# Fitting a helical minibinder to a CoA-binding protein

A phenylalanine on a short helix near the target's N terminus made a distinctive landmark, its ring surrounded by side chains of a 66-residue minibinder. The target was a CoA-binding protein from Burkholderiaceae, possibly a single domain of it. All structures here were computer models, and every binding outcome was a prediction drawn from them, not a measurement.

Target sequence: MTVRNLDAVFQPKSVAVIGASQRAGSIGNMVWQRLIEGGFDGPLFAVNPRHAGEFAQFDGRPVVADAGDLPEAPTVALICTRPSTWPALVHRLGGMGTRAAIILGEVKNDEDRADLRHALAAARPHLLRIVGPGSLGA

Starting binder sequence: EEEEEEEELSKEEKERRYKLFFAILFAIGEVYGLEESLKYFLKRMPKEMREFFDKHWEEFLKENLQ

Computed backbone of the complex, before any changes:
Amino acid sequence: MTVRNLDAVFQPKSVAVIGASQRAGSIGNMVWQRLIEGGFDGPLFAVNPRHAGEFAQFDGRPVVADAGDLPEAPTVALICTRPSTWPALVHRLGGMGTRAAIILGEVKNDEDRADLRHALAAARPHLLRIVGPGSLGA
Amino acid sequence: EEEEEEEELSKEEKERRYKLFFAILFAIGEVYGLEESLKYFLKRMPKEMREFFDKHWEEFLKENLQ
């Protein structure tokens, strides 16, 4: 049995937060702020369709509308968006060369579980490790 | 079995990246709880990273939980 490695997660070059937000209390804001506060000094990108723009920034970092608009493949993507977005995100990130996607949303029902299954299937042809959701896949 | 060879990194660059992971762990901990996140990643952490973690994690928390 071969375990796909998590080495990229432990030595990340860059991070994108999908669904990063400036709205206090949102998951996207909590995750984003902890990365800023934790002193993440590598390339860090926000993906937020509503606040993206040519000169848009969250805390001095670029904000793009879509993962496909990122200037580089992030080593690690933190996914704060709802399950219906996960299959397309995983497919795109995998195609770009992202090494790990950490899903921070919840699976609440059968539709969400189907979305998760589709996302896991989308990761299969790529070197993309999915972590989570829920109890971190333990 | 697939192995991916990364560029060999200086010790200093490896440790800089380990600290980038600390920030990720801190962020994930806000959502999943830090104790649960630690359980997941400590179990999967390579030896060299674990040695760095054991020396530096408490200081990182101290600086960021003020």
């Amino acid at each position: 049995m071969t375990v796909r490695n998590l080495d990229a997660v432990f030595q990340p070059k860059s991070v994108a937060v999908i669904g990063a937000s400036q709205r206090a209390g949102s998951i996207g804001n909590m995750v984003w702020q902890r990365l800023i506060e934790g002193g993440f000094d590598g390339p860090l990108f926000a993906v937020n369709p509503r606040h993206a723009g040519e000169f848009a920034q969250f805390d001095g970092r670029p904000v793009v509308a879509d993962a496909g608009d990122l200037p580089e493949a992030p080593t690690v993507a933190l996914i704060c968006t709802r399950p219906s977005t996960w299959p397309a995100l995983v497919h795109r990130l995998g195609g770009m060369g992202t090494r790990a996607a950490i899903i921070l949303g919840e699976v609440k029902n059968d539709e969400d579980r189907a979305d998760l299954r589709h996302a896991l299937a989308a990761a299969r042809p790529h070197l993309l490790r999915i972590v989570g959701p829920g109890s971190l896949g333990a | 079995e697939e192995e991916e060879e990364e560029e060999e990194l200086s010790k200093e660059e490896k440790e800089r990246r380990y600290k980038l992971f600390f920030a990720i762990l801190f962020a994930i901990g806000e959502v999943y709880g830090l104790e649960e996140s630690l359980k997941y990643f400590l179990k999967r952490m390579p030896k060299e990273m674990r040695e760095f973690f054991d020396k530096h994690w408490e200081e990182f928390l101290k600086e960021n939980l003020q």

That landmark was target F10, flanked by binder F21, F41, M45, P46 and M49. The binder's long helix 1 ran from the target's Q11–K13 loop, past its R34 helix, to its I102–L104 segment. Every mutation was made in the binder, and each variant was compared with the current lead, initially the starting design.

## The face of helix 1 and its neighbors

I24F, in the middle of helix 1, was predicted to be very harmful. The isoleucine had rested against target P12 and V15, and the phenylalanine kept both while also reaching L35 and L78. Extra hydrophobic contact often helps, so the contacts alone did not explain the loss. The rigid ring may have been too bulky to seat comfortably.

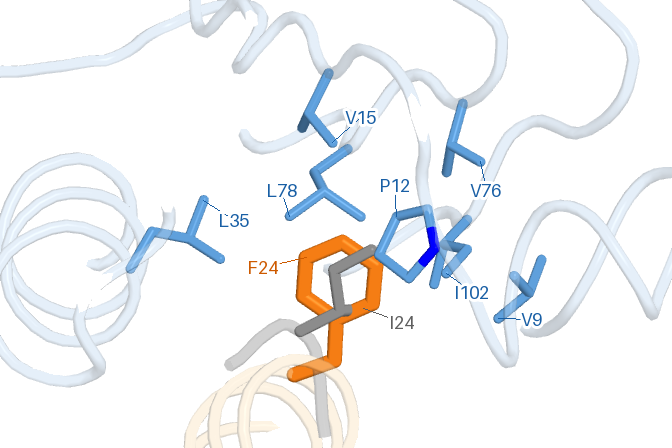
Binder I24F among target P12, V15, L35 and L78, with the old side chain in gray, the new one in orange and target residues in blue. The close-ups each come from a single predicted structure, whose polar contacts are dashed; the text goes by what most predictions agree on, which may be fewer bonds.

For E4W/L20Y/F26E/F41I, the prediction was also very harmful. In the N-terminal loop, W4 found target D7. On helix 1, Y20 gave up target P12 but hydrogen-bonded to the D41 backbone, and E26 added a salt bridge to target R34. On helix 2, I41 still touched target F10. These reasonable-looking contacts pointed to no single culprit.

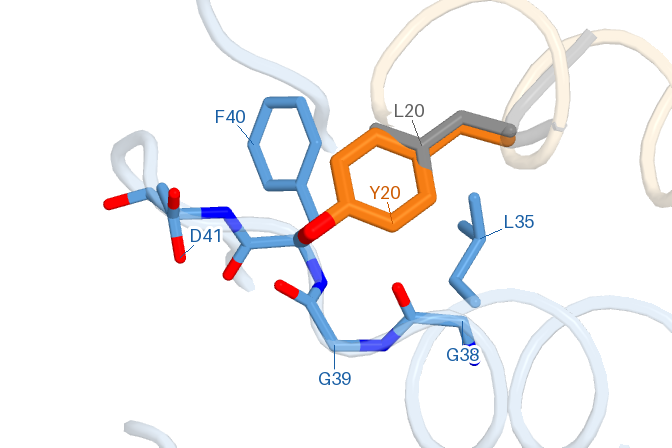
L20Y near target G39, F40 and D41, with the old binder laid onto the new pose.

R17N/A27Q/E30Y/F60N was predicted to do severe harm, and the variant could not be placed reliably. It put a polar glutamine where A27 had faced the target's hydrophobic V31 and L35, and removed the charge with which E30 had paired with target R34. It also replaced side chains lying against the target's Q11–K13 loop and G38. Any of these could have contributed.

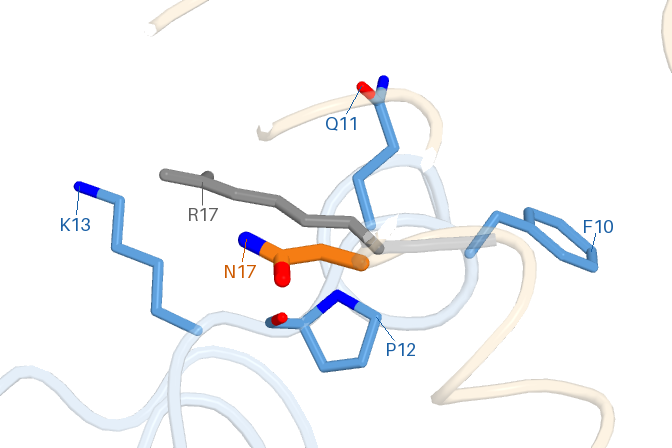
R17N beside target Q11, P12 and K13, with the variant laid onto the earlier design's pose.

Y40E/F60E, on helices 2 and 3, came out as very harmful in the prediction, again with no dependable model of the complex. Y40 had covered target V131 and L136, and F60 had lain over target G38. Carboxylates are costly to strip of water, so they were plausibly poor substitutes for rings on these nonpolar surfaces.

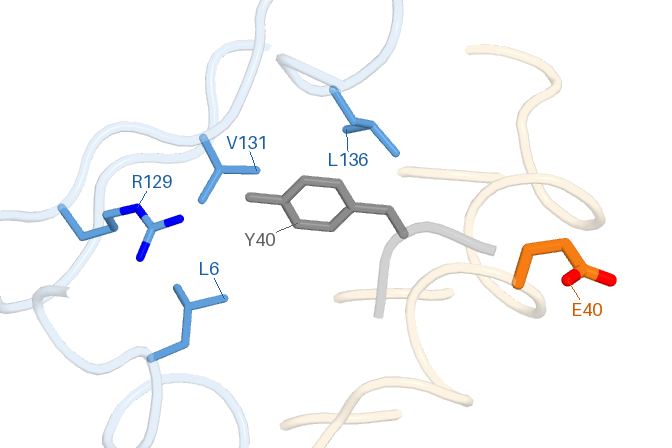
Y40E near target L6, R129, V131 and L136, with the variant laid onto the earlier design's pose.

Great harm was predicted for R17E/Y18H/F21W/I24M, all on helix 1, and its binding mode was uncertain. The original residues had lined the target from V9 to V15. A glutamate might have complemented target K13, but it arrived with a larger ring beside target F10 and a more flexible chain beside P12, so its own effect was unknown.

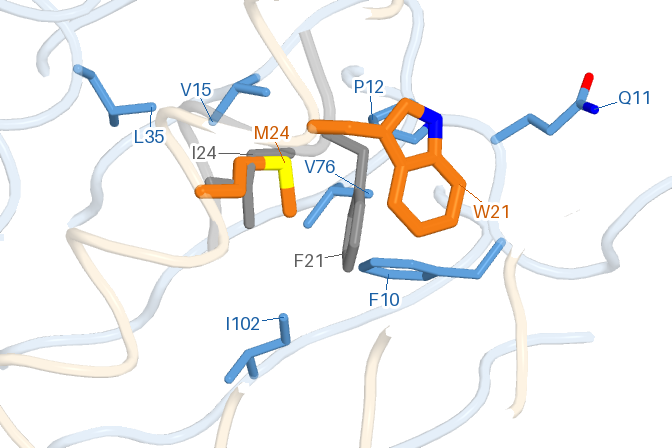
I24M and F21W near target F10, Q11, P12 and V15.

## Around target F10 and F40

L20M/A23Q/V31I/F41L was predicted to be harmful. M20 spread further along the target's loops, and Q23 hydrogen-bonded to the backbone of target G38, G39 and D41. Binder I31 stayed against target L104, and L41 touched target V9 as well as F10. However, the binder shifted, and its Y32 lost a hydrogen bond to the target's I103 backbone. Gains at one end of helix 1 may have been paid for at the other.

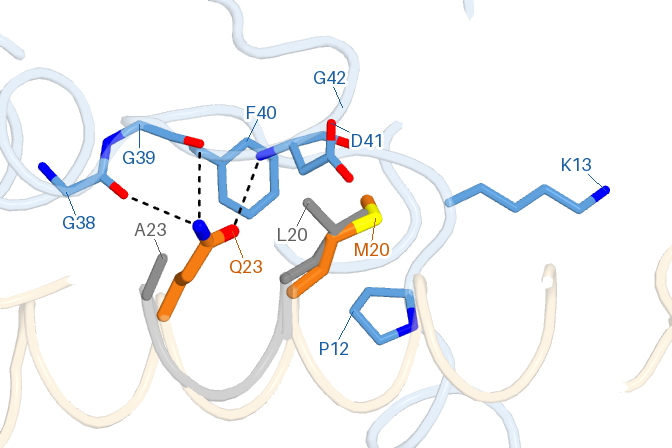
L20M and A23Q beside target P12, K13 and the G38–G42 stretch.

The models also rated E1V/F21V/F60L/N64E harmful. Position 1 stayed clear of the target, while the smaller V21 kept target F10 but traded V9 for P12. On helix 3, L60 lost its hold on target G38, and E64 formed a salt bridge with target R34. The binder moved, and its Y18 left target Q11. The new charge pair may not have made up for two lost rings.

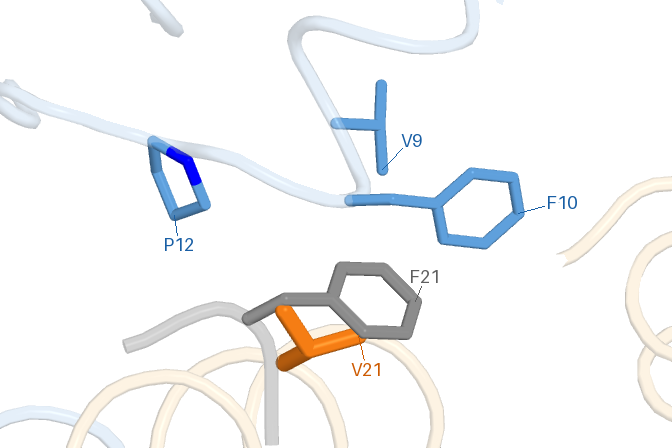
F21V next to target V9, F10 and P12.

E1M/R17N/Y18N/F41Y was predicted to be very harmful. Binder M1 made no lasting contact, N17 moved away from the like charge of target K13, and N18 hydrogen-bonded to target Q11. Y41 met target V9 and F10, bringing a hydroxyl to a nonpolar patch. That hydroxyl or the shortened helix 1 side chains could have been costly, but the contacts did not settle it.

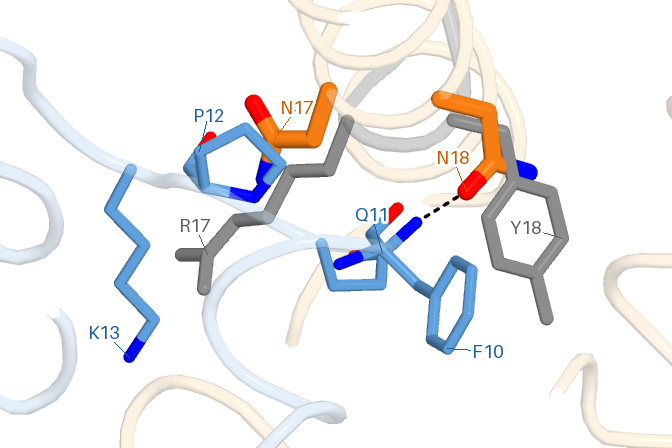
R17N and Y18N beside target F10, Q11, P12 and K13.

F41M alone, on helix 2, was predicted to be very harmful and left the binder without a reliable placement. The phenylalanine had sat against target F10. Methionine is hydrophobic too, but flexible and not flat. Together with the earlier variants carrying isoleucine, leucine or tyrosine here, this suggested a preference for a plain phenyl ring, though only this variant isolated the position.

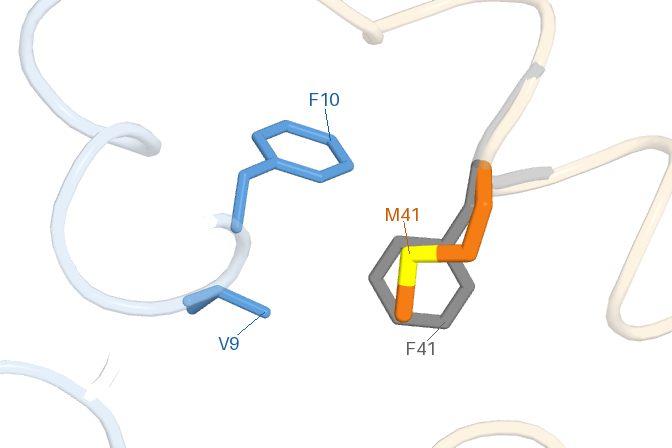
F41M beside target V9 and F10.

## The G38 rim and the P133 loop

N64M, near the end of helix 3, was predicted to be helpful. The asparagine had only grazed target E37 and G38, whereas the methionine settled against G38. Glycine leaves the backbone exposed, and a long nonpolar side chain probably covered it better than a short amide. This variant became the current lead.

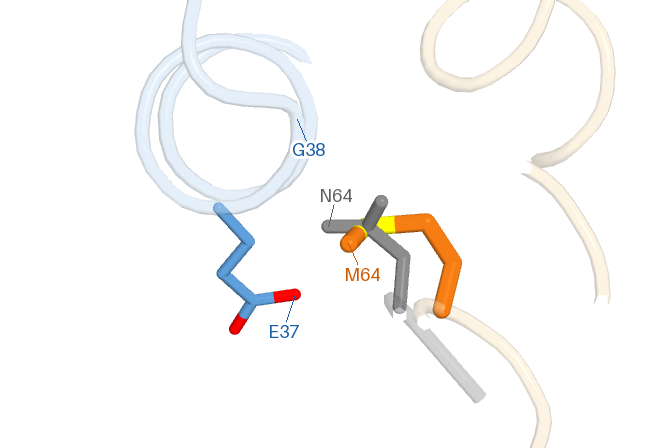
N64M next to target E37 and G38.

E36A, on helix 2, was harmless in the prediction but brought no gain, and was not kept. The glutamate's hydrogen bond to target S135 disappeared, and the alanine merely brushed target L136. That bond was probably worth little, as is common where water competes for both partners.

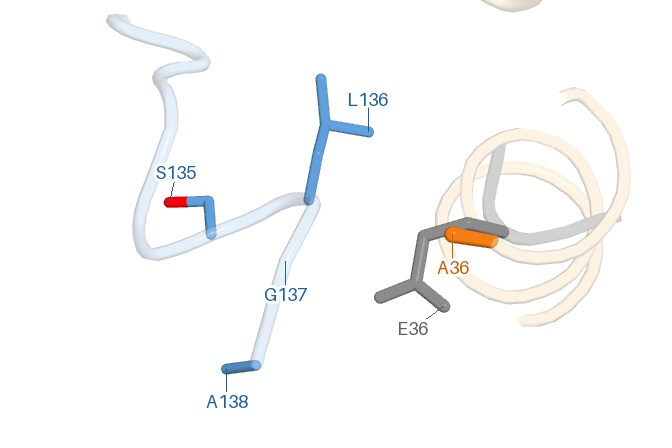
E36A near target S135, L136, G137 and A138.

A23I/Y32W, both on helix 1, was predicted to help. I23 kept the alanine's contacts with target G38 and F40 and extended to L35, apparently filling spare hydrophobic space. W32 lost the tyrosine's hydrogen bond to the target's I103 backbone but spread over I102, V131 and G132. Neither mutation could be credited alone, and both entered the current lead.

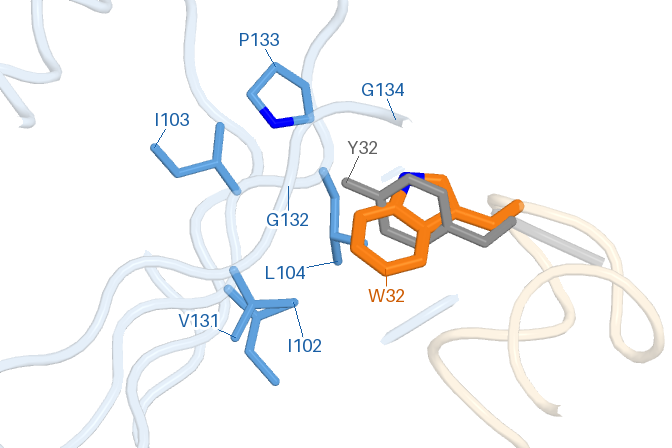
Y32W among target I102, I103, L104 and the V131–G134 stretch.

E2F/A27I/W32Y/S37A was predicted to be helpful as well. On helix 1, I27 added target R34 to the V31 and L35 that alanine had touched, and the restored Y32 regained its hydrogen bond to the target's I103 backbone. F2, in the N-terminal loop, made no stable contact, and A37, on helix 2, only skimmed target L136. The helix 1 pair offered the likeliest explanation, though no variant separated the mutations. All four were carried forward.

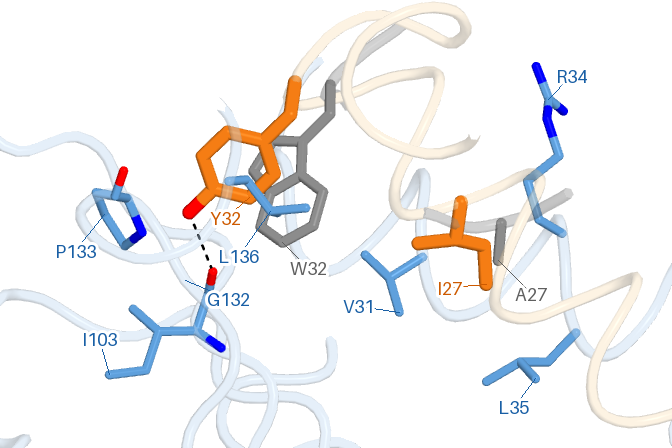
W32Y and A27I with target V31, R34, L35, I103, P133 and L136.

## Along the length of helix 1

The prediction for K14R/K19R was harmless, with no real gain, so the current lead stood. Binder position 14 remained at the fringe of target Q11, and position 19 stayed away from the target. Swapping one positive side chain for another at such peripheral sites probably left the important contacts much as they were.

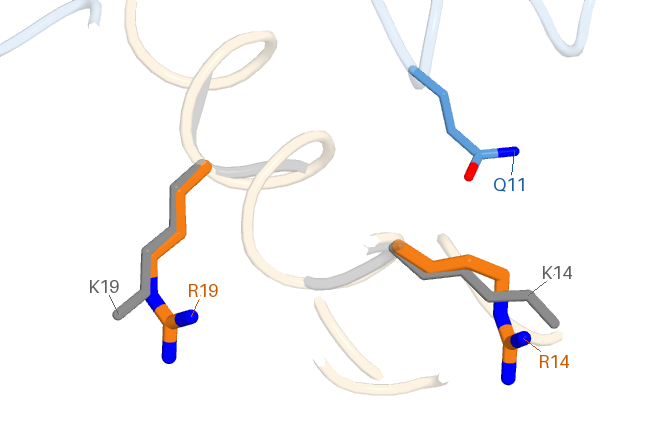
K14R and K19R, with target Q11.

I27L/Y32H was predicted to be harmful. L27 picked up target M30 but lost L35, while H32 kept the hydrogen bond to the target's I103 backbone and lost G132. Nearby, binder I23 left target F40 and binder I24 left target P12. Leucine's different branching or histidine's smaller, more polar ring may have loosened the fit; keeping the hydrogen bond was not enough.

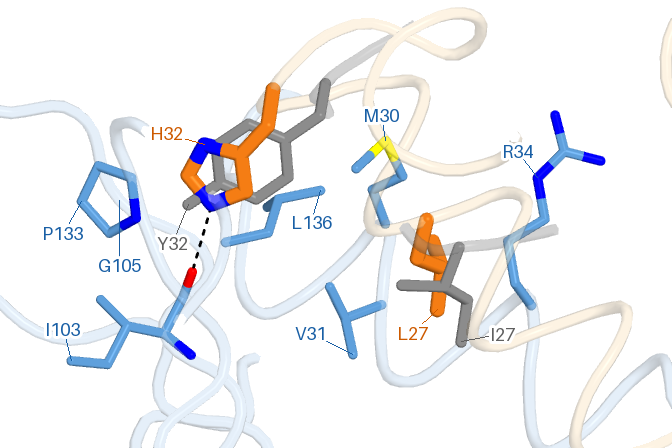
Y32H and I27L with target M30, V31, R34, I103, P133 and L136.

Harm was likewise predicted for R17K/I27T. K17 no longer sat close to target K13 and gained a hydrogen bond to the target's P12 backbone, both apparently favorable. T27, however, kept only target V31 and let go of R34 and L35. Threonine branches like isoleucine but is smaller and polar, which made it the likelier cause.

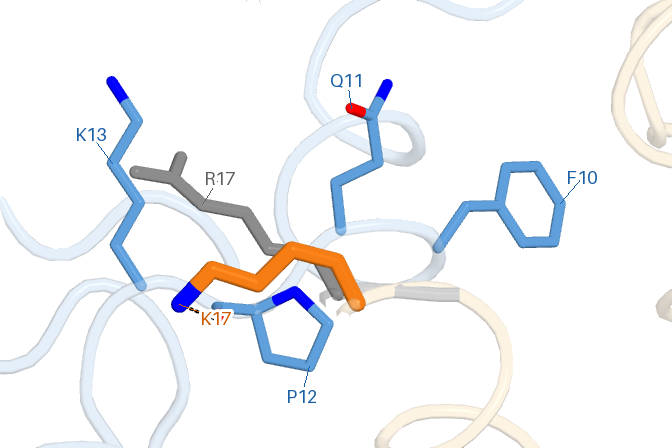
R17K beside target F10, Q11, P12 and K13.

On its own, K19R was predicted to be harmless and was not adopted. Neither side chain made a lasting contact with the target, consistent with the earlier paired swap.

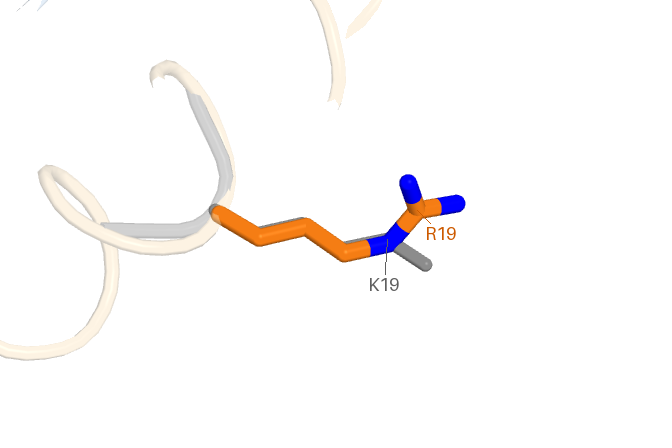
K19R, with no target residue close enough to be drawn.

L20F/R44K was also predicted to be harmless, leaving the current lead unchanged. F20 added target P12, D41 and G42 to the leucine's contact with F40. On helix 2, K44 stayed against target L6 and was no longer close to the like-charged target R129. Both changes looked attractive, and the contacts did not explain the lack of benefit.

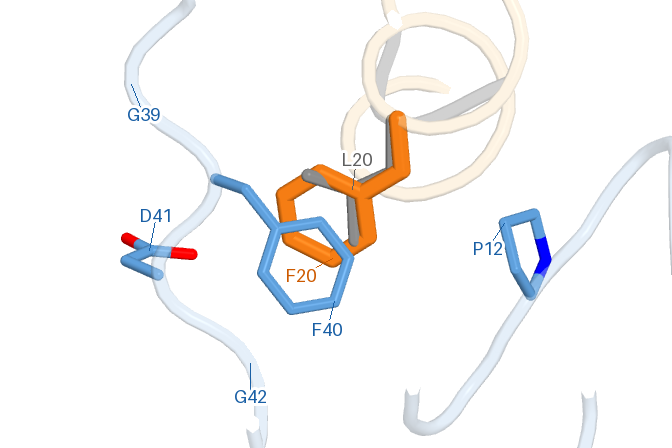
L20F beside target P12, G39, F40, D41 and G42.

## What this target wants from a binder

The best design carried E2F/A23I/A27I/S37A/N64M, with position 32 back at tyrosine. It was predicted to be far better than the start, and its interface was modeled with confidence.

Final binder sequence: EFEEEEEELSKEEKERRYKLFFIILFIIGEVYGLEEALKYFLKRMPKEMREFFDKHWEEFLKEMLQ

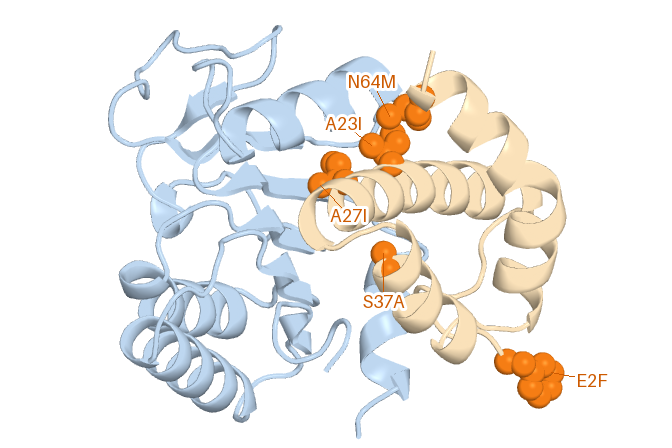
The whole final complex, with the target in pale blue, the binder in pale orange and side chains that differ from the start as orange spheres.

The predictions favored a hydrophobic face on helix 1, with side chains sized to each site. Isoleucines at binder positions 23 and 27 covered the target's V31, L35 and F40 surface, although each arrived with other mutations. Binder position 24 favored isoleucine over phenylalanine. Around target F10, the clearest preference was for binder F41, accompanied by F21, M45, P46 and M49.

At the far end, the favored designs had a large aromatic at binder position 32, ultimately a tyrosine bonded to the target's I103 backbone, and kept Y40 over target V131 and L136. Methionine at binder position 64, against target G38, was the only mutation predicted to help on its own. Salt bridges from binder R16 to target D41 and binder E30 to target R34 persisted at the edges.

The predictions argued against extra bulk at binder position 24, replacing F41 and, less directly, polar side chains at positions 23, 27 and 40. Peripheral changes at 14, 19 and 36 mattered little. Added contacts, hydrogen bonds or salt bridges did not by themselves signal better predicted binding, so the models favored preserving the hydrophobic fit and filling its gaps with modest nonpolar side chains.